Substitutions in an antibody Fv against PyrR

The target was the bifunctional pyr operon transcriptional regulator/uracil phosphoribosyltransferase PyrR from Verrucomicrobiota.

Target sequence: MTTAQPPSHEEIAEAINRLVLDLAEAYSESENVVVIAIARGGVELGKRISSALGDKLGREIPCGVVDISFHRDDISSNPVPHIQTFANLPFDVEEKTVILVDDVIFSGRSVRAALNEIFDQGRPKKVSLAVLIDRGGRSLPIQADFTGMTLKLASNELIKVYLDDSSSSEDSVSITS

Starting Fv, numbered sequentially along each chain: VH: QVQLVQSGAELKKPGSSVKVSCKASGYTFTLHVMNWVKQAPGQGLEWIGRIFPLDGVIHYNQDFKDKATLTVDKSTNTAYMELSSLRSEDTAVYYCARGENMYADDWGQGTLVTVSS VL: DIQMTQSPSTLSASVGDRVTITCKASENIEISLSWYQQKPGKAPKLLIYGASTLQTGVPSRFSGSGSGTDFTLTISSLQPDDFATYYCGQYLVVPLTFGQGTKVEVK

Here is the predicted structure of the unmutated complex.
């Protein structure tokens, strides 16, 4: 039984507006601020946040992407699982103030993998996490520093976020069981 | 598709004021600054300032701080620039231009403001 | 404020020529440089951002290069549609500033 209602595109827009304003307040005095989006769900949100934040603060905020994937090369053995990640970062992470962005936080496993990749690239000064939706169901001691909205979902419920690259009126969230 | 449609040409006398409009469509109006740019006849581009529609925060070029006033109407997705105390050197084409992480990616068609006695 | 200086101010060229326009920033702007094309009576059109990234719909004969303070716009084989004035602009910080323009005209 689904008890959560998906947000409307207006509620999504208000949440993104709030994220932008909260981040701008938190980082108004910070130097070398960058955004890293967790692919694939976080990419459009990261682009919107970096663009709006840069415009709000009056300086460019670069946006990079980290793609978190699981690949197994040898299913017939009992190897340690590998998380295959790659980063498309148009900047050096060293001494940067990083805003890590994803659309949804669930278990926290994707965030942990993204942090590993970032720290493999260099030593940021600070990493903060911003998410559009916290759906609960954490398996790790990880919490977003900035959350657009909270939806408590059952373990059998799936959430998908769609952020349109042209029109926010087409943004949607679906919840299925 | 982003579109910026500006109000029509204006012929003004010195000492008066003018308000140029820029109606935006095809994107999230609140999350992109609107820039204003002056181009005097035969001259280059000069940035006037910009306004962030979500909260109305403005950055002005110091040269225009006492000349231009930027506002927005979020209910109509429209940005405005008012020029006060018009003088002949204010004769120019004025553009609105949408910001995308600081750079201007889409421009309005321009509004000619002519100031003559 | 960051000053942007273009050269040359005017350039005469023929269809098929390779055209190069340079832009110099008074301080390091990394890659936060855009190039605009403007035809008479028309608004500027974004060609390139990030020093070298082509805006969607811009022909591949346009290319940009450079970082720091020195930047170049290149048109590999000039077409009739390319006779226009070109502006560079920095967007690292406000106030946004533009080069004075380079007019590319028929030889």
């Amino acid at each position: 039984m689904t008890t959560a209602q998906p947000p409307s595109h207006e509620e999504i827009a208000e949440a993104i507006n709030r994220l932008v304003l909260d981040l701008a307040e938190a980082y108004s005095e910070s130097e070398n601020v960058v955004v890293i989006a967790i692919a694939r769900g976080g990419v459009e949100l990261g682009k919107r946040i970096s663009s709006a934040l840069g415009d709000k603060l009056g300086r460019e905020i670069p946006c990079g992407v980290v793609d978190i994937s699981f690949h197994r090369d040898d299913i017939s053995s009992n190897p340690v699982p590998h998380i295959q990640t790659f980063a498309n970062l148009p900047f050096d992470v060293e001494e940067k103030t990083v805003i890590l962005v994803d659309d949804v936080i669930f278990s926290g496993r994707s965030v942990r993998a993204a942090l590993n990749e970032i720290f493999d690239q260099g030593r940021p000064k600070k990493v903060s996490l911003a998410v559009l939706i916290d759906r609960g169901g954490r398996s790790l001691p990880i919490q977003a520093d900035f959350t657009g909205m909270t939806l408590k979902l059952a373990s059998n419920e799936l959430i998908k976020v769609y952020l349109d690259d042209s029109s926010s009126s087409e943004d949607s969230v679906s919840i299925t069981s | 598709q982003v579109q910026l449609v500006q109000s029509g040409a204006e012929l003004k006398k010195p000492g008066s004021s003018v308000k140029v409009s820029c109606k935006a469509s095809g994107y999230t109006f609140t999350l992109h600054v609107m820039n204003w740019v002056k181009q005097a006849p035969g001259q280059g581009l000069e940035w006037i300032g910009r306004i962030f529609p979500l909260d109305g925060v403005i950055h002005y070029n110091q040269d225009f701080k006492d000349k231009a006033t930027l506002t927005v109407d979020k209910s109509t997705n429209t940005a405005y620039m008012e020029l006060s105390s018009l003088r002949s050197e204010d004769t120019a084409v004025y553009y609105c231009a949408r910001g995308e992480n600081m750079y201007a990616d889409d421009w309005g068609q321009g509004t000619l403001v002519t100031v003559s006695s | 404020d960051i000053q942007m200086t273009q050269s040359p101010s005017t350039l005469s060229a023929s269809v098929g020529d390779r055209v190069t326009i340079t832009c110099k920033a008074s301080e390091n702007i990394e890659i936060s440089l855009s190039w605009y094309q403007q035809k008479p009576g028309k608004a500027p059109k974004l060609l390139i951002y990030g020093a070298s990234t082509l805006q969607t719909g811009v022909p591949s004969r346009f290319s940009g290069s450079g970082s720091g303070t020195d930047f170049t716009l290149t048109i590999s084989s000039l077409q009739p549609d390319d006779f226009a004035t070109y502006y560079c602009g920095q967007y690292l910080v406000v106030p946004l500033t533009f080069g004075q323009g380079t007019k590319v005209e028929v030889k």

All structures and effects on binding here are a prediction model's plausible guesses, not measurements.

The first variant was VH L31E + V33I, both in CDR-H1. L31 lay against target V20 and A52, while V33 touched target D55 and hydrogen-bonded to it through the backbone. Predicted affinity fell sharply against the baseline, the starting Fv. No reliable pose emerged. A carboxylate probably suited the nonpolar V20/A52 patch poorly, though the larger isoleucine may also have hurt.

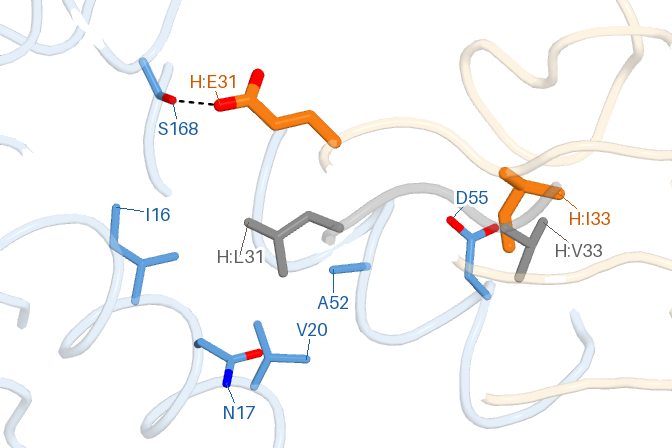
VH L31E + V33I near target V20, A52 and D55, with old side chains gray, new ones orange and target residues blue. Dashes in these pictures mark polar contacts in a single prediction; the text goes by what most predictions agree on, which may be fewer bonds.

Next came VH L31M + D55N. L31 covered that same patch, and VH D55, in CDR-H2, rested against target L21 and K56, forming a salt bridge with the lysine. The pair badly underperformed in silico, and the model could not place it with confidence. Asparagine kept the shape of aspartate but dropped its charge, making the salt bridge a likely casualty, although the methionine could not be cleared of blame.

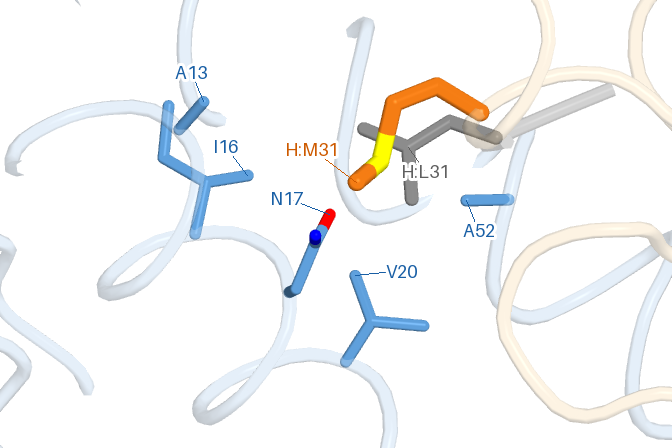
VH L31M, overlaid on the baseline pose, near target I16, N17, V20 and A52.

VH D55Y + VL V93F replaced the same salt-bridging aspartate, along with a CDR-L3 valine that only grazed target G58. By the model, this variant was far less likely to bind. Its pose was uncertain, so the cause could have been the missing charge beside target K56 or the bulk of either new ring.

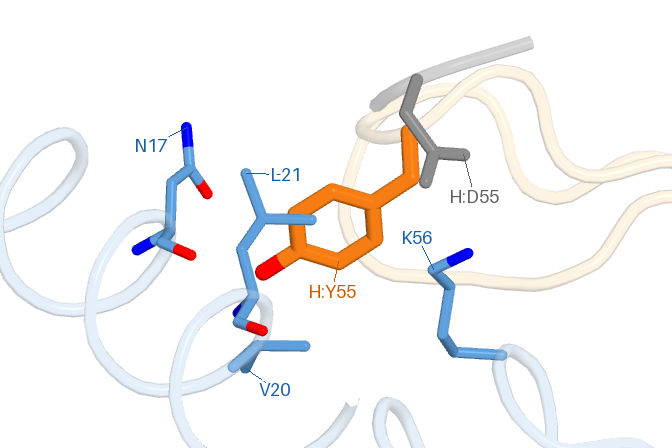
VH D55Y, overlaid on the baseline pose, near target L21 and K56.

VH M102Q + A104L changed CDR-H3. M102 lay along target G54, G58, R59 and E60, with a backbone hydrogen bond to target D55, whereas A104 had no consistent contact. Predicted affinity rose, and both substitutions entered the baseline. Q102 kept the backbone bond and added hydrogen bonds to the main chain of target G58 and R59. An amide can satisfy exposed peptide groups in a loop much better than a thioether, which plausibly outweighed the packing lost between VH R50 and target D55 and between VH F52 and target A52. L104 made no steady contact, but an indirect contribution remained possible.

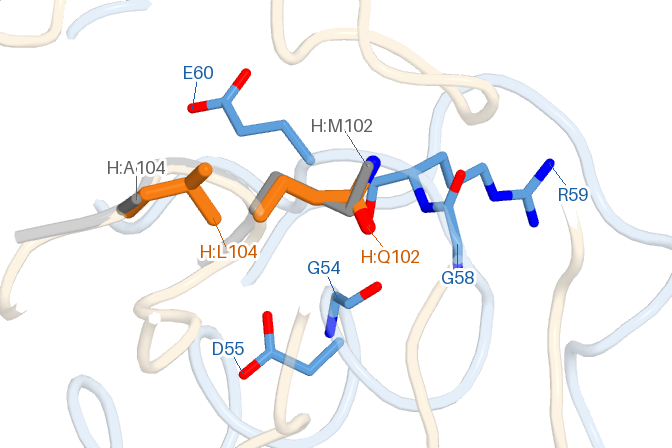
VH M102Q + A104L with target G54, D55, G58, R59 and E60.

On that baseline, VH T28S + V33Y altered the threonine that hydrogen-bonded to target S168 and the valine beside target D55. Predicted affinity dropped steeply, leaving no dependable structure. Since serine retained a hydroxyl, crowding by the tyrosine seemed the likelier problem.

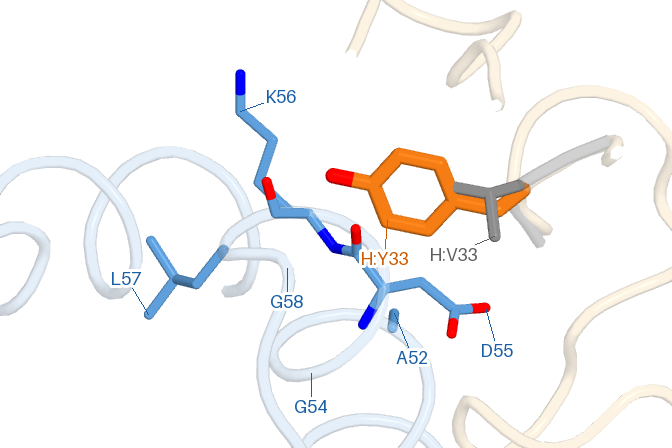
VH V33Y, overlaid on the baseline pose, near target A52, D55 and K56.

In VH V33L + E100A, that valine was exchanged together with a CDR-H3 glutamate that hydrogen-bonded to target S51. The variant underperformed the baseline in silico. L33 preserved the valine's contacts, but A100 merely brushed target S51 and D55, and VH R50 lost its bond to the target D55 backbone. New hydrogen bonds elsewhere, including VH T30 to target N17, apparently did not compensate. The longer leucine may have nudged the interface, though the two substitutions were not separated.

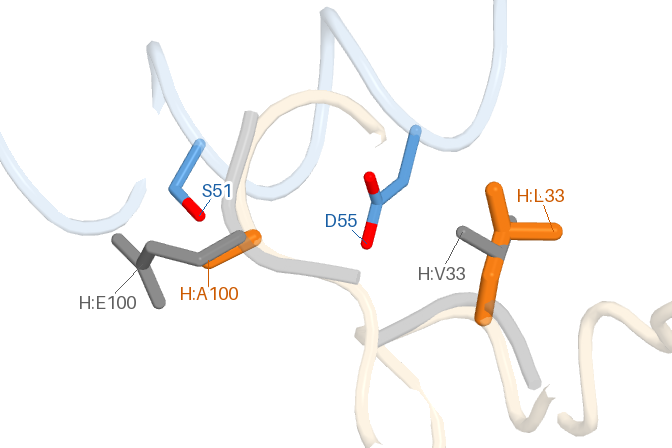
VH V33L + E100A beside target S51 and D55.

VH F52L + Q102I came next. F52 sat against target D55 and K56, and Q102 bonded to the backbone of target G58 and R59. The model rated binding much less likely and settled on no clear pose. Isoleucine could not supply the amide's hydrogen bonds, and leucine lacked the broad aromatic face, so either loss could have mattered.

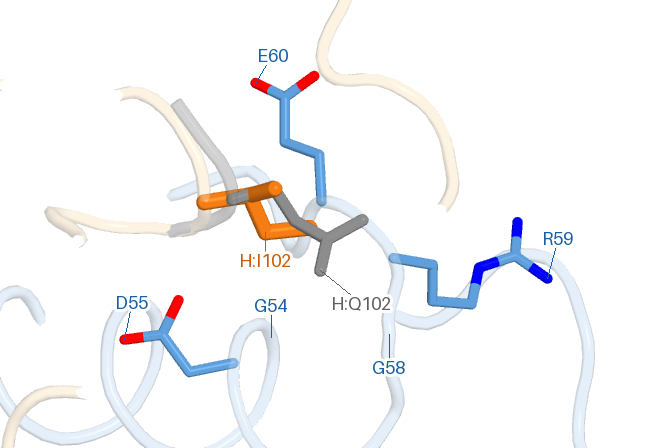
VH Q102I with target G54, D55, G58, R59 and E60.

Both sites in VH D55H + V57I faced target K56, the aspartate through its salt bridge and the valine through a faint contact. A large fall in predicted affinity followed, with no trustworthy pose. Histidine, like asparagine and tyrosine before it, removed the negative charge. That pattern suggested the salt bridge mattered, even though each variant carried a second substitution.

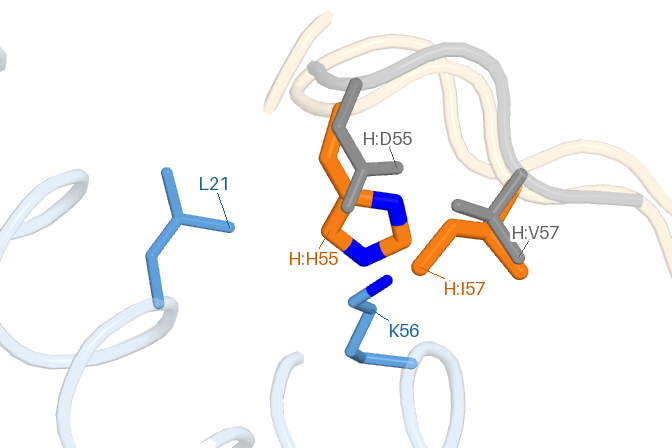
VH D55H + V57I, overlaid on the baseline pose, near target L21 and K56.

VH T30S + V33K changed a threonine that just reached target N17 and the valine against target D55. In silico, it underperformed by a wide margin, and its placement was unresolved. Lysine near an aspartate might have looked attractive, but a charge pair needs suitable geometry, and this long side chain may not have had room.

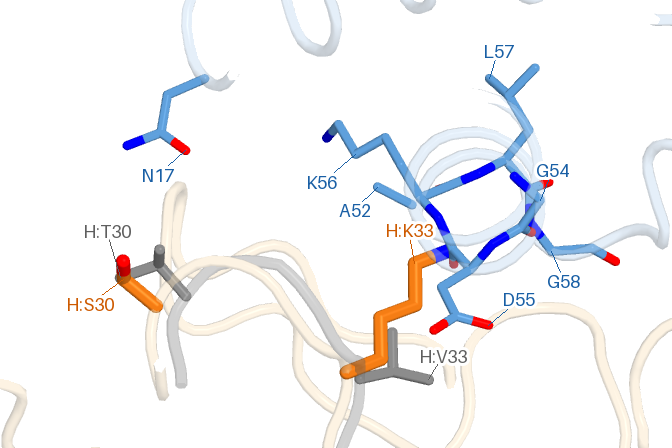
VH T30S + V33K, overlaid on the baseline pose, near target N17, D55 and K56.

VH T30I + VL S32K replaced that threonine again, plus a CDR-L1 serine that hydrogen-bonded to target E60. Binding became far less likely, by the model. No convincing pose was available to explain why. Any attraction between the lysine and target E60 may have been outweighed by its size or by the isoleucine.

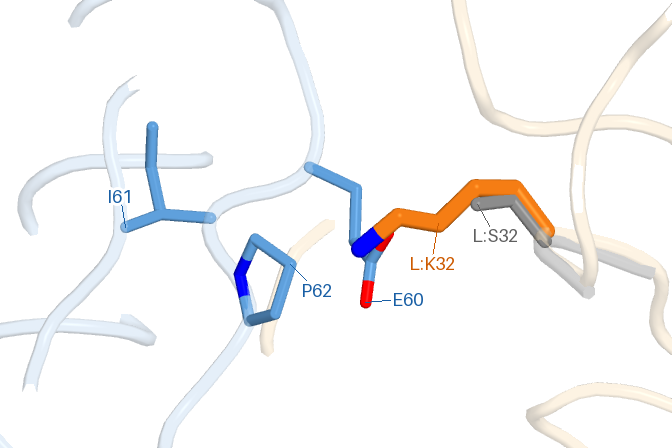
VL S32K, overlaid on the baseline pose, near target E60, I61 and P62.

VH V57S + VL S32A involved the valine skimming target K56 and the same serine bonded to target E60. This pair outperformed the baseline in silico and was carried forward. S57 hydrogen-bonded to target K56, probably giving the lysine a better neighbor than valine had been. There were apparent costs: A32 had no steady contact, VL E30 sat close to the like-charged target E60, and VH F52 and D55 lost some packing. The serine's bond to target E60 thus seemed dispensable.

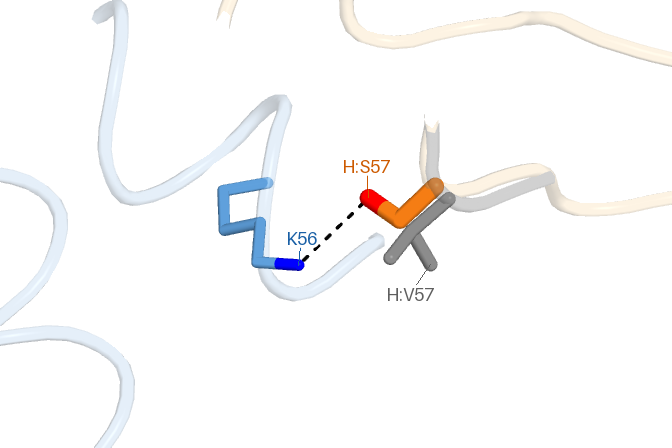
VH V57S beside target K56.

With VH G26M + E100V, the outgoing residues were a glycine in marginal contact with target S166 and the glutamate bonded to target S51. Predicted affinity was essentially unchanged, and the baseline stayed. M26 found no lasting contact, and V100 only lightly touched target S51 and D55. The glutamate's bond therefore looked inessential, which cast more suspicion on the leucine in VH V33L + E100A.

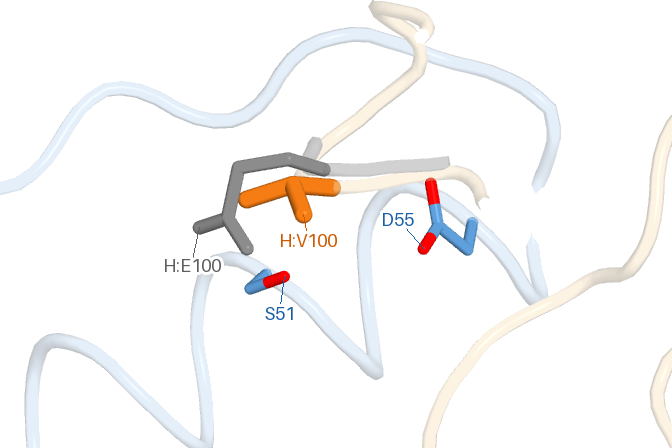
VH E100V beside target S51 and D55.

VH V33Q + L54T put polar side chains in place of the valine against target D55 and a CDR-H2 leucine against target N17 and L21. Predicted affinity fell a long way, and the model offered no firm pose. Threonine may have been too short and polar to cover target L21, while glutamine may have crowded target D55.

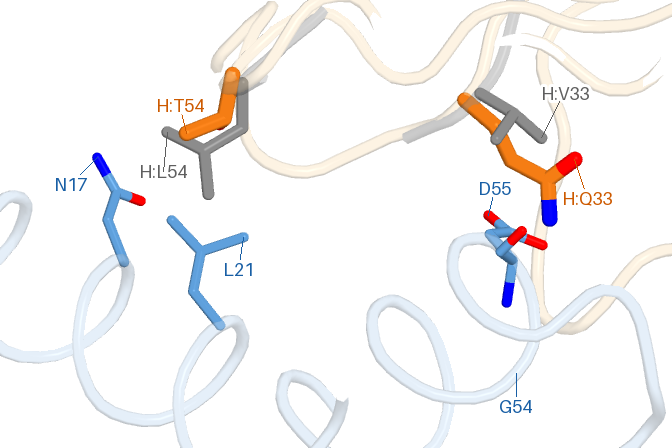
VH V33Q + L54T, overlaid on the baseline pose, near target N17, L21 and D55.

VH V33G + G56S changed the valine, which in this baseline touched target D55 without the backbone bond, and a glycine with no regular target contact. The variant strongly outperformed in silico and became the baseline. G33 made the backbone hydrogen bond to target D55, VH L31 regained target V20, and VH F52 regained target A52 and D55. Removing the side chain probably let the target helix seat more closely, consistent with the poor showing of every variant with a larger residue there. S56 had no steady contact, but it could have helped shape CDR-H2.

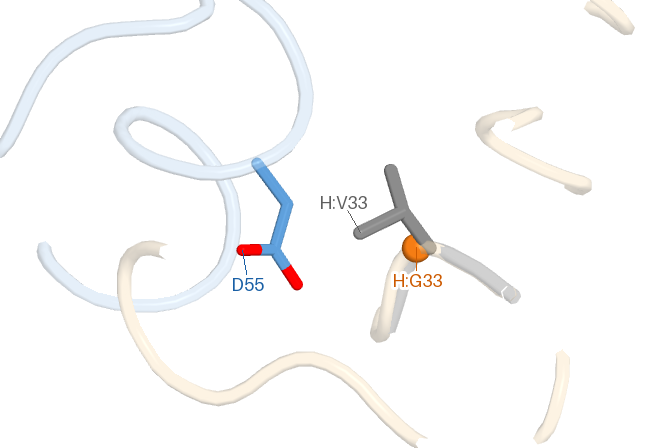
VH V33G beside target D55.

That variant was the best overall, with predicted affinity far above the start and a confidently modelled interface. It carried VH V33G + G56S + V57S + M102Q + A104L and VL S32A.

Final Fv: VH: QVQLVQSGAELKKPGSSVKVSCKASGYTFTLHGMNWVKQAPGQGLEWIGRIFPLDSSIHYNQDFKDKATLTVDKSTNTAYMELSSLRSEDTAVYYCARGENQYLDDWGQGTLVTVSS VL: DIQMTQSPSTLSASVGDRVTITCKASENIEIALSWYQQKPGKAPKLLIYGASTLQTGVPSRFSGSGSGTDFTLTISSLQPDDFATYYCGQYLVVPLTFGQGTKVEVK

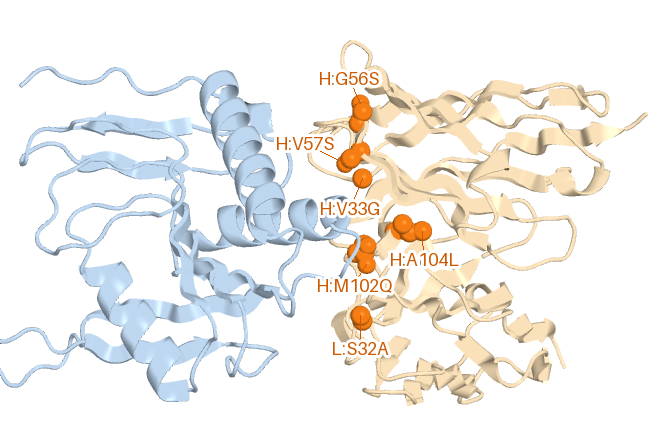
The final complex, with the target pale blue, the Fv pale orange and the side chains that differ from the start as orange spheres.

Overall, the predictions favored a close fit around target D55, with glycine at VH 33 and backbone hydrogen bonds from VH G33, N101 and Q102. Hydrophobic side chains at VH 31, 52 and 54 covered target V20, L21 and A52. Target K56 was best served by an acid at VH 55 and a small hydroxyl at VH 57, and the backbone of target G58 and R59 by an amide at VH 102. VH 100 appeared more tolerant, and alanine sufficed at VL 32. The model disfavored variants that enlarged VH 33, removed the charge at VH 55, altered the hydrophobic trio or put lysine at VL 32. Because substitutions always came in pairs, each of these preferences remained an inference.